Q: What surface of the target does this minibinder cover? The target is a YopX protein domain-containing protein from Flavobacteriales, and the binder has 65 residues.

Target sequence: MTAQIGEILLIDHQQYIIAEQPLHNYFKKLDHPPYFTPPSPTCWRGYYGKWELRDDELFLINFKGYLDDLNEVDLAYLFPGQEDVFAKWYSGIVKIPQGKLINFNQLTHTSIYEEDLMLCFENGKLIDYIVHSNCTNSEREVEI

Starting binder: SPIYLIFEYKGETVRAEFLMAEEVTFQGKTYYAYNVQDDDGEFYVLIFDKKGNLVEAERLNDLFQ

Predicted structure:
């Protein structure tokens, strides 16, 4: 398994795609996590999440999962009786590419943007964010 | 300069910026998966077979409808 479709993260009404899977950390804590079945080549995990950052808190706002025989389940399956779910279980870093496209490597099929915004979460709360530049600061004489 | 793809989705023509692509294997077959974003900010996944045929297109938000 090489590439998987990302999940949607909303920030200030803008949509971003993230490669991280915050629900994986939740499922790891369950005694009997659901067994999801891949619905397509791009979703080996068998589910999709949709997330929103609200006042520095990470919320799961939608979910689609595929069980045995590809029977579909939604957010209520994981969290009955709740609407949007605060991701209190999640600690980790979420990377958001931003800025202009500065490089494309045809051999690796990789798009490289000016910056990566690194969102640092602790127990569902954004505690820091760091911008990593993908441009070399000391070498601007070569056109990419 | 962004790369744009033009494709049909549910009867509409969509123009979307290429974000990334990767080769994937599923049930013994090779596919090429493209992540793209249209001018309204909607993300799509486009799946091509080895012959270059578009075999699947999905707007990510439609998964939750």
């Amino acid at each position: 398994m090489t590439a998987q479709i990302g999940e949607i993260l909303l920030i200030d009404h803008q949509q971003y795609i993230i490669a991280e899977q915050p629900l994986h950390n939740y499922f790891k804590k369950l005694d009997h996590p659901p067994y999801f079945t891949p619905p397509s080549p791009t979703c080996w995990r068998g589910y999709y999440g949709k997330w929103e950052l609200r006042d520095d808190e990470l919320f799961l706002i939608n979910f689609k999962g595929y069980l045995d025989d590809l029977n579909e389940v939604d957010l209520a399956y994981l969290f009955p009786g709740q609407e949007d779910v605060f991701a209190k279980w999640y600690s980790g870093i979420v990377k958001i590419p931003q800025g202009k496209l500065i490089n494309f490597n045809q051999l690796t099929h990789t798009s490289i943007y000016e910056e990566d915004l690194m969102l640092c979460f602790e127990n569902g709360k954004l505690i820091d964010y760091i911008v990593h530049s993908n441009c070399t600061n000391s070498e601007r004489e070569v056109e990419i | 300069s962004p790369i744009y793809l033009i494709f049909e989705y549910k009867g509409e023509t969509v123009r979307a910026e290429f974000l990334m692509a990767e080769e994937v294997t599923f049930q013994g077959k090779t596919y090429y998966a493209y992540n793209v974003q249209d001018d309204d900010g909607e993300f799509y996944v486009l799946i091509f077979d080895k012959k270059g045929n578009l075999v699947e297109a999905e707007r990510l938000n439609d998964l939750f409808q």

A: It covers the target's N-terminal stretch, including I5 and I8, the strand from Q15 to I17, a loop running through S40 to W44, and a patch of strands formed by Y48 to K50 and N62 to K64. It also reaches target F104. All structures and binding effects here are computed; none are measured.

Q: What happens to binding if we go with F64E?

A: It is predicted to get much weaker. In the starting design, F64 on the binder's helix lies against target Y48, G49, K50, N62, F63 and K64. With glutamate, no reliable bound arrangement emerges. Two nearby lysines might seem to invite an acid, but lysine also has a long hydrocarbon stem, and this patch probably needs a nonpolar ring to cover it.

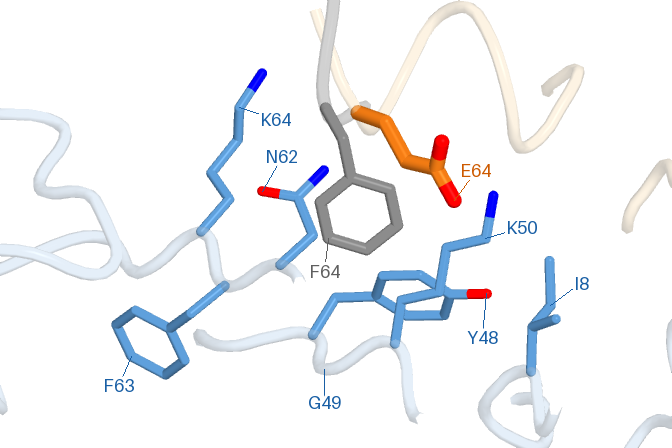
F64E beside target Y48 to K50 and N62 to K64, with the old side chain gray, the new one orange and target residues blue. Here and below, any dashes link polar atoms that lie close in one sampled model; the text follows the consensus of the predictions, so the two can differ.

Q: Should I expect F26N to leave binding intact, or change it?

A: Expect a change for the worse. F26, on the binder's second strand, rests against target S40, P41 and W44. The asparagine candidate cannot be placed with confidence. Aromatic rings pair well with proline and tryptophan, and a small polar amide is likely a poor replacement.

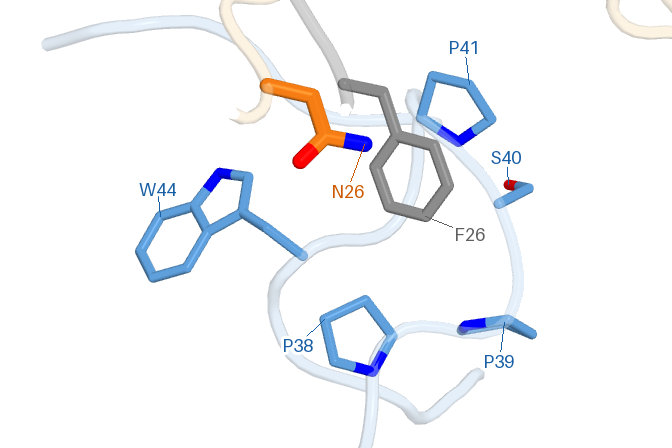
F26N beside target P38 to P41 and W44.

Q: Before I put V45F on the order sheet, does it hurt binding?

A: No, it is predicted to be essentially neutral. Valine on the binder's fourth strand contacts target I5 and T42, and phenylalanine meets the same pair. There seems to be room for the ring, but it finds no new partner, so V45 stays.

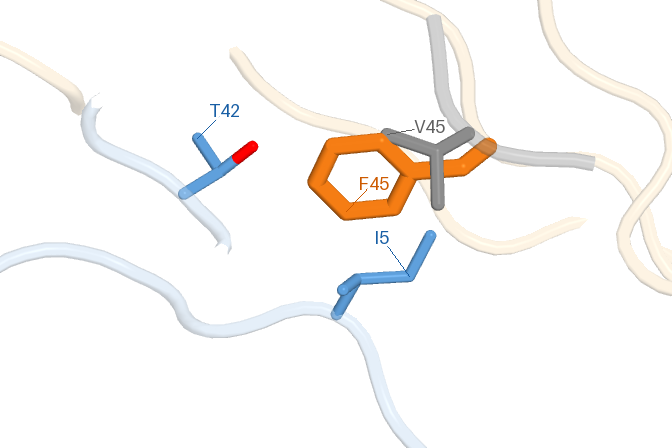
V45F with target I5 and T42.

Q: Frankly, is P2A bad news for binding?

A: No, the prediction is neutral news. P2, in a loop at the binder's N-terminus, only grazes target L101, and alanine makes no lasting contact. There is apparently little to lose, and the starting design remains the best so far.

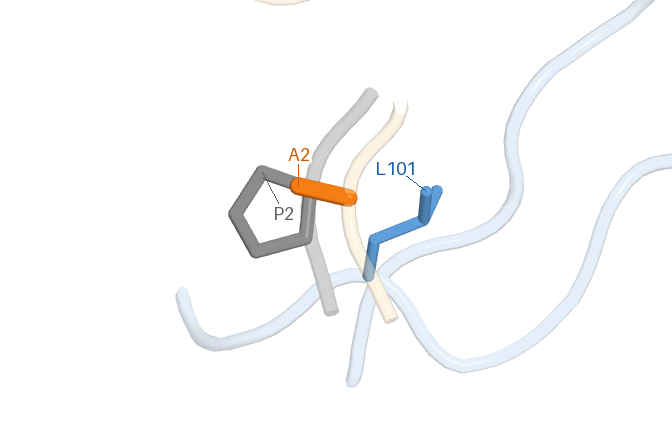
P2A near target L101.

Q: Should I be worried about F26S?

A: Yes, binding is predicted to worsen. Serine removes the ring that meets target S40, P41 and W44, and the complex becomes uncertain. As with asparagine, a short polar side chain probably leaves this loop poorly covered.

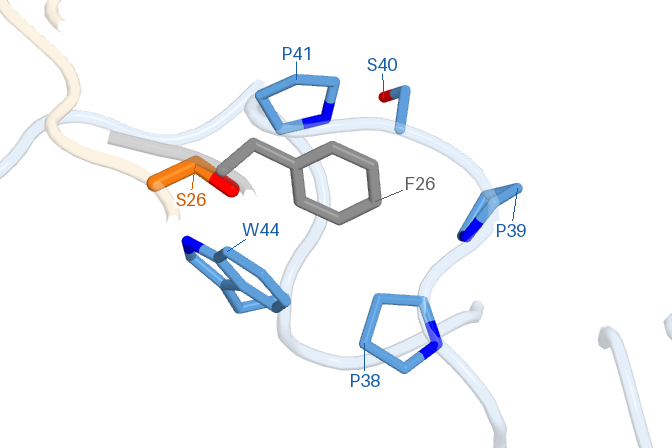
F26S with target P38 to P41 and W44.

Q: What does F64Y do to binding?

A: It weakens it in the prediction. Tyrosine keeps the ring that lies on the target patch around G49 and F63, yet this candidate has no dependable placement. The added hydroxyl may crowd the site or be buried without a partner. Alongside glutamate, this suggests that the site tolerates added polarity poorly.

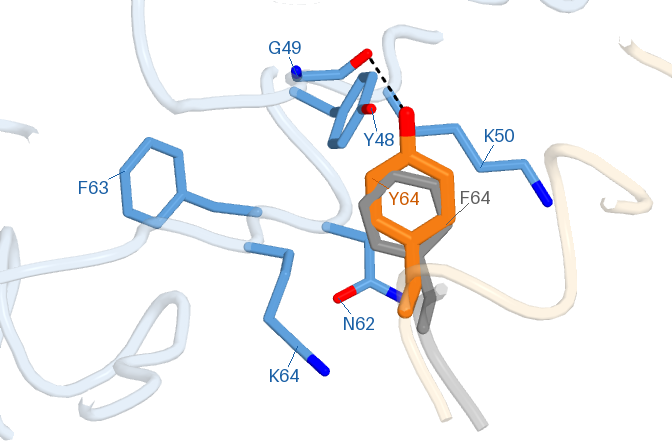
F64Y beside target Y48 to K50 and N62 to K64.

Q: Would E17M+E42H leave binding intact, or change it?

A: It should leave predicted binding about the same. Binder E17, on the second strand, brushes target Y113, and binder E42, on the fourth, brushes target Q15. Neither replacement holds a contact, and the binder shifts. Its F18 gains target L101, and its F18 and L19 form backbone hydrogen bonds to target Y113. Meanwhile, binder L60 leaves target I5 and I8, and binder N61 loses its hydrogen bond to target K50. Gains and losses plausibly cancel, and the pair is not kept.

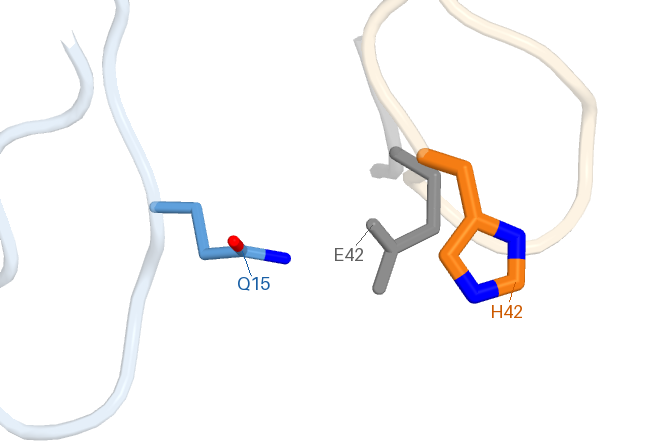
E42H near target Q15.

Q: Before I order A21Q+N61E, tell me: does it hurt binding?

A: Yes, predicted binding suffers. A21 on the binder's second strand lightly touches target H109, while N61 on its helix hydrogen-bonds to target Q15 and K50. The new candidate's contacts are too uncertain to read. Glutamate is longer than asparagine and lacks its hydrogen-bond donor, and glutamine needs more room than alanine, so either substitution could be responsible.

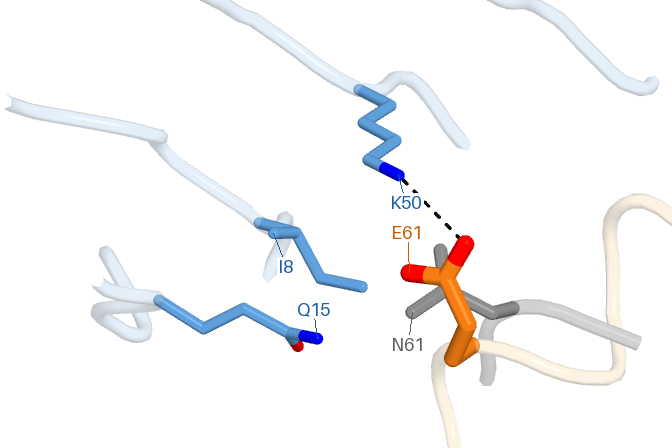
N61E with target I8, Q15 and K50.

Q: Is F26M bad news, then?

A: Yes, binding is expected to fall. Phenylalanine's fit against target S40, P41 and W44 again gives way to an ill-defined complex. Methionine is hydrophobic, so polarity alone cannot explain all three replacements. The broad, rigid face of the ring is probably what suits this loop.

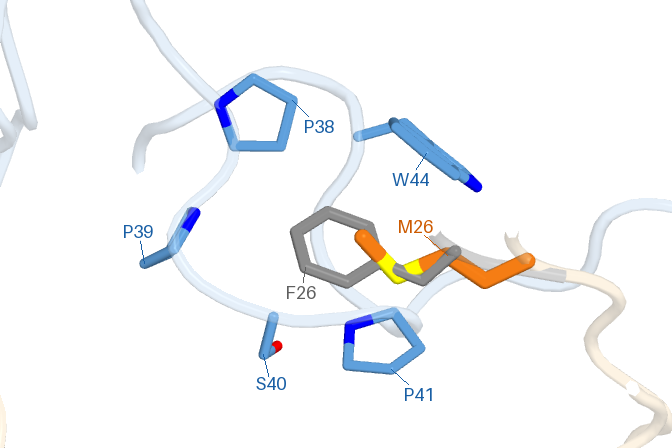
F26M beside target P38 to P41 and W44.

Q: I'm worried F43H might damage binding. Should I be?

A: Yes, it is predicted to bind less well. F43, on the binder's fourth strand, lies along target Q15, Y16 and I17. With histidine, there is no trustworthy bound structure. Its ring is smaller and more polar, and the polarity may be unwelcome beside the target's isoleucine. The starting design still leads.

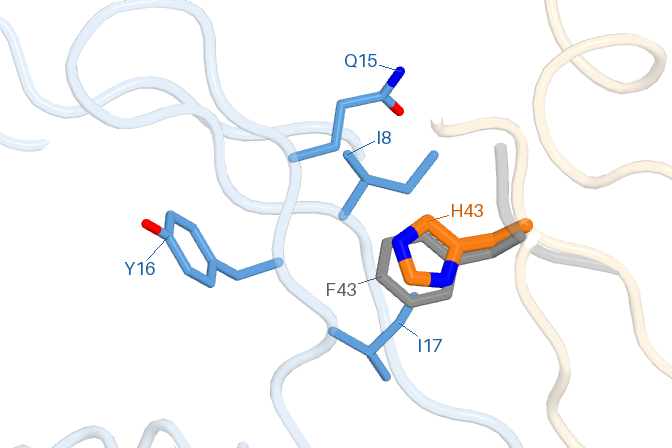
F43H with target I8, Q15, Y16 and I17.

Q: What happens if we go with E56M?

A: Predicted binding improves. Glutamate on the binder's fifth strand only skims target S40, whereas methionine settles against it. An uncharged, flexible chain can probably cover this loop without the cost of stripping water from a carboxylate. E56M is carried forward in the new best design so far.

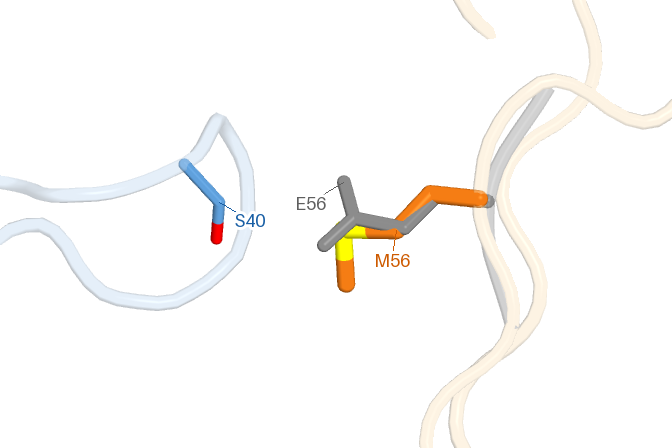
E56M beside target S40.

Q: Should I expect E17Y+L63W to preserve that design's binding, or change it?

A: Expect it to change for the worse. In this design, binder E17 hydrogen-bonds to target Y113. On the helix, binder L63 leans on target Y48 and makes a backbone hydrogen bond to target K64. The candidate with both aromatics has no convincing placement. A lost hydrogen bond or an oversized tryptophan could explain that, but their effects cannot be separated.

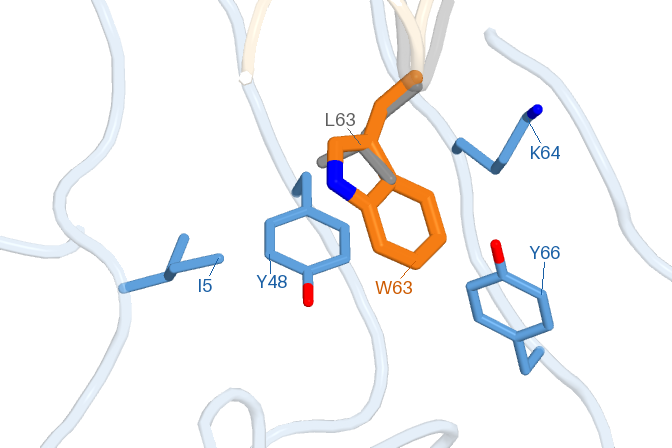
L63W with target I5, Y48, K64 and Y66.

Q: Before V45I goes on the order sheet, does it cost any binding?

A: Yes, the computed binding is weaker. Isoleucine touches target I5 and T42 just as valine does, so the contacts do not explain the loss. Size alone is an unlikely reason, since the larger phenylalanine is tolerated in the starting design. Valine stays.

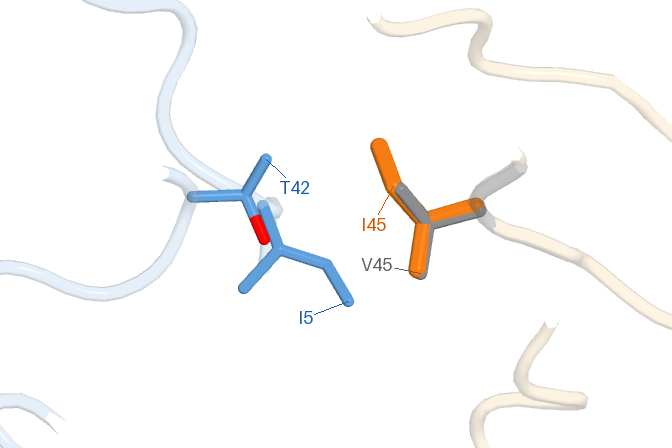
V45I beside target I5 and T42.

Q: Plainly, is F43L bad news for binding?

A: No, good news: predicted binding rises. Leucine keeps the ring's contacts with target Q15, Y16 and I17 and adds target I8. The binder also shifts, bringing its I3 onto target L101 and F104 and giving its F18 a backbone hydrogen bond to target Y113. In exchange, binder P2, E17 and F18 lose contacts with target L101, Y113 and H109, respectively.

Taken with histidine, this suggests that position 43 needs nonpolar character more than aromaticity, though some of the gain may come from the shift. F43L joins E56M in the best design so far.

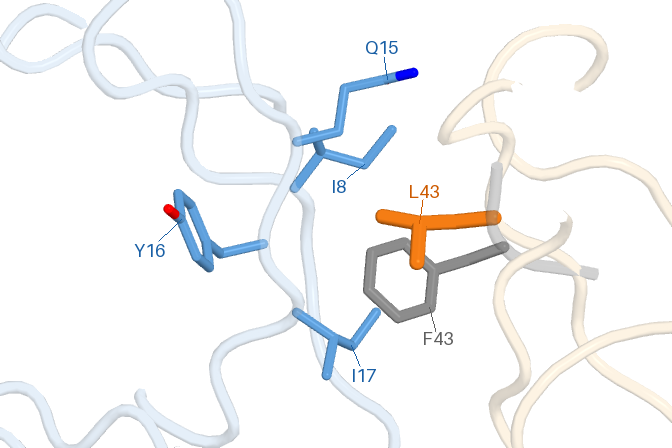
F43L with target I8, Q15, Y16 and I17.

Q: Do I need to worry about I6T+K29I?

A: No, it is predicted to enhance binding. These positions lie on the binder's first and third strands, and neither has a persistent target contact before or after. The contacts therefore offer no explanation. Threonine and isoleucine both suit strands, so an effect on the binder's own sheet is conceivable, but neither substitution can be credited alone. Both are carried forward.

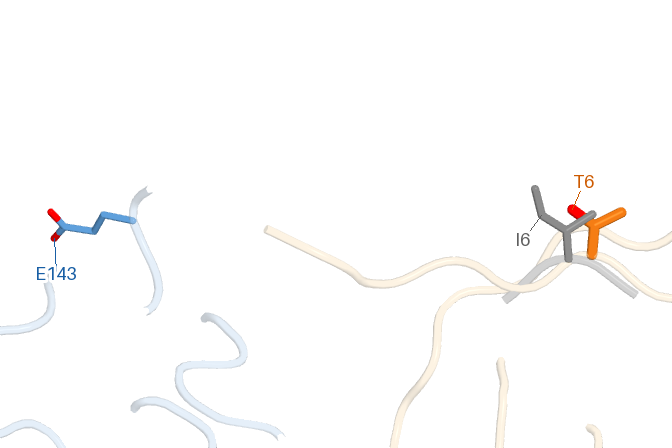
I6T shown with target E143.

Q: What happens to binding with E23K+V24A?

A: It gets weaker in the prediction. Both positions are on the binder's second strand. Residue 23 just brushes target A3 with either charge. Binder V24 sits against target W44, whereas alanine makes only glancing contact with target T2 and A3. Binder F26 picks up target W44 but gives up P38 and P39, binder E22 loses target Q4, and binder F64 gains target K64. Trimming valine may leave a gap that the nearby ring fills at a price, although the charge reversal could also matter. The pair is dropped.

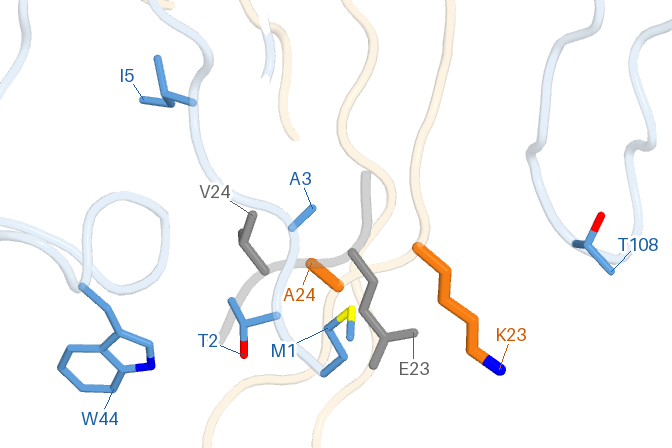
E23K+V24A with target residues including T2, A3, I5 and W44.

Q: Would E58G leave binding as it is, or change it?

A: The predicted change is for the worse. E58 on the binder's fifth strand rests on target T42, which glycine hardly reaches. Removing the side chain likely uncovers part of that loop, and glycine's flexibility may also loosen the strand. E58 stays.

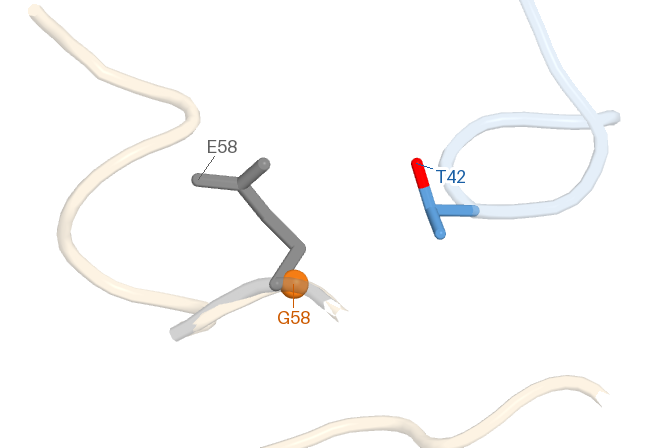
E58G near target T42.

Q: Which design comes out best overall?

A: The one carrying I6T+K29I+F43L+E56M. It is predicted to bind far better than the starting design, and its interface is modelled with confidence.

Final binder: SPIYLTFEYKGETVRAEFLMAEEVTFQGITYYAYNVQDDDGELYVLIFDKKGNLVMAERLNDLFQ

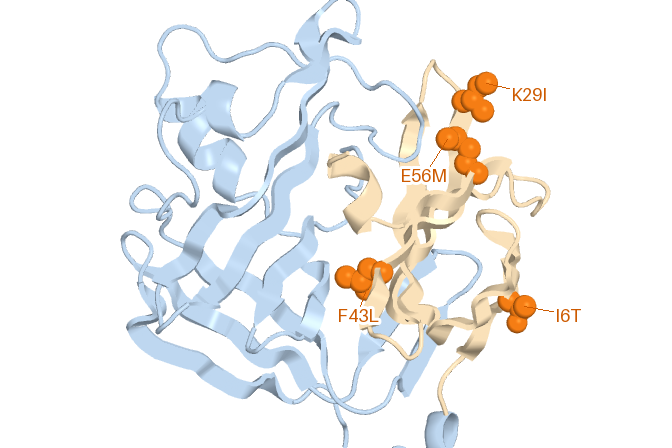
The whole final complex, with the target pale blue, the binder pale orange and the side chains of I6T+K29I+F43L+E56M as orange spheres.

Q: So what does this target want from a binder?

A: The predictions favor two phenylalanine anchors: binder F64 on the target strands around Y48 to K50, N62 and F63, and binder F26 on the target's P38 to P41 loop. They favor leucine at binder position 43, against target I8, Q15 and I17, and methionine at 56, which covers target S40 to T42 in the final design. Binder V45 and E58 also contact target T42, and are better kept than changed to isoleucine and glycine, respectively.

Binder V24 on target W44, binder L63 on target Y48, and binder N61, hydrogen-bonded to target Q15 and K50, also look worth preserving, though that evidence comes only from paired substitutions. I6T+K29I is favored as a pair, without direct contact.

The predictions argue against polar replacements at binder positions 26, 43 and 64, and against assuming that a similar residue is safe: F64Y, F26M and V45I all lower predicted binding. What they favor is nonpolar side chains shaped to each patch, with the surrounding hydrogen bonds in place.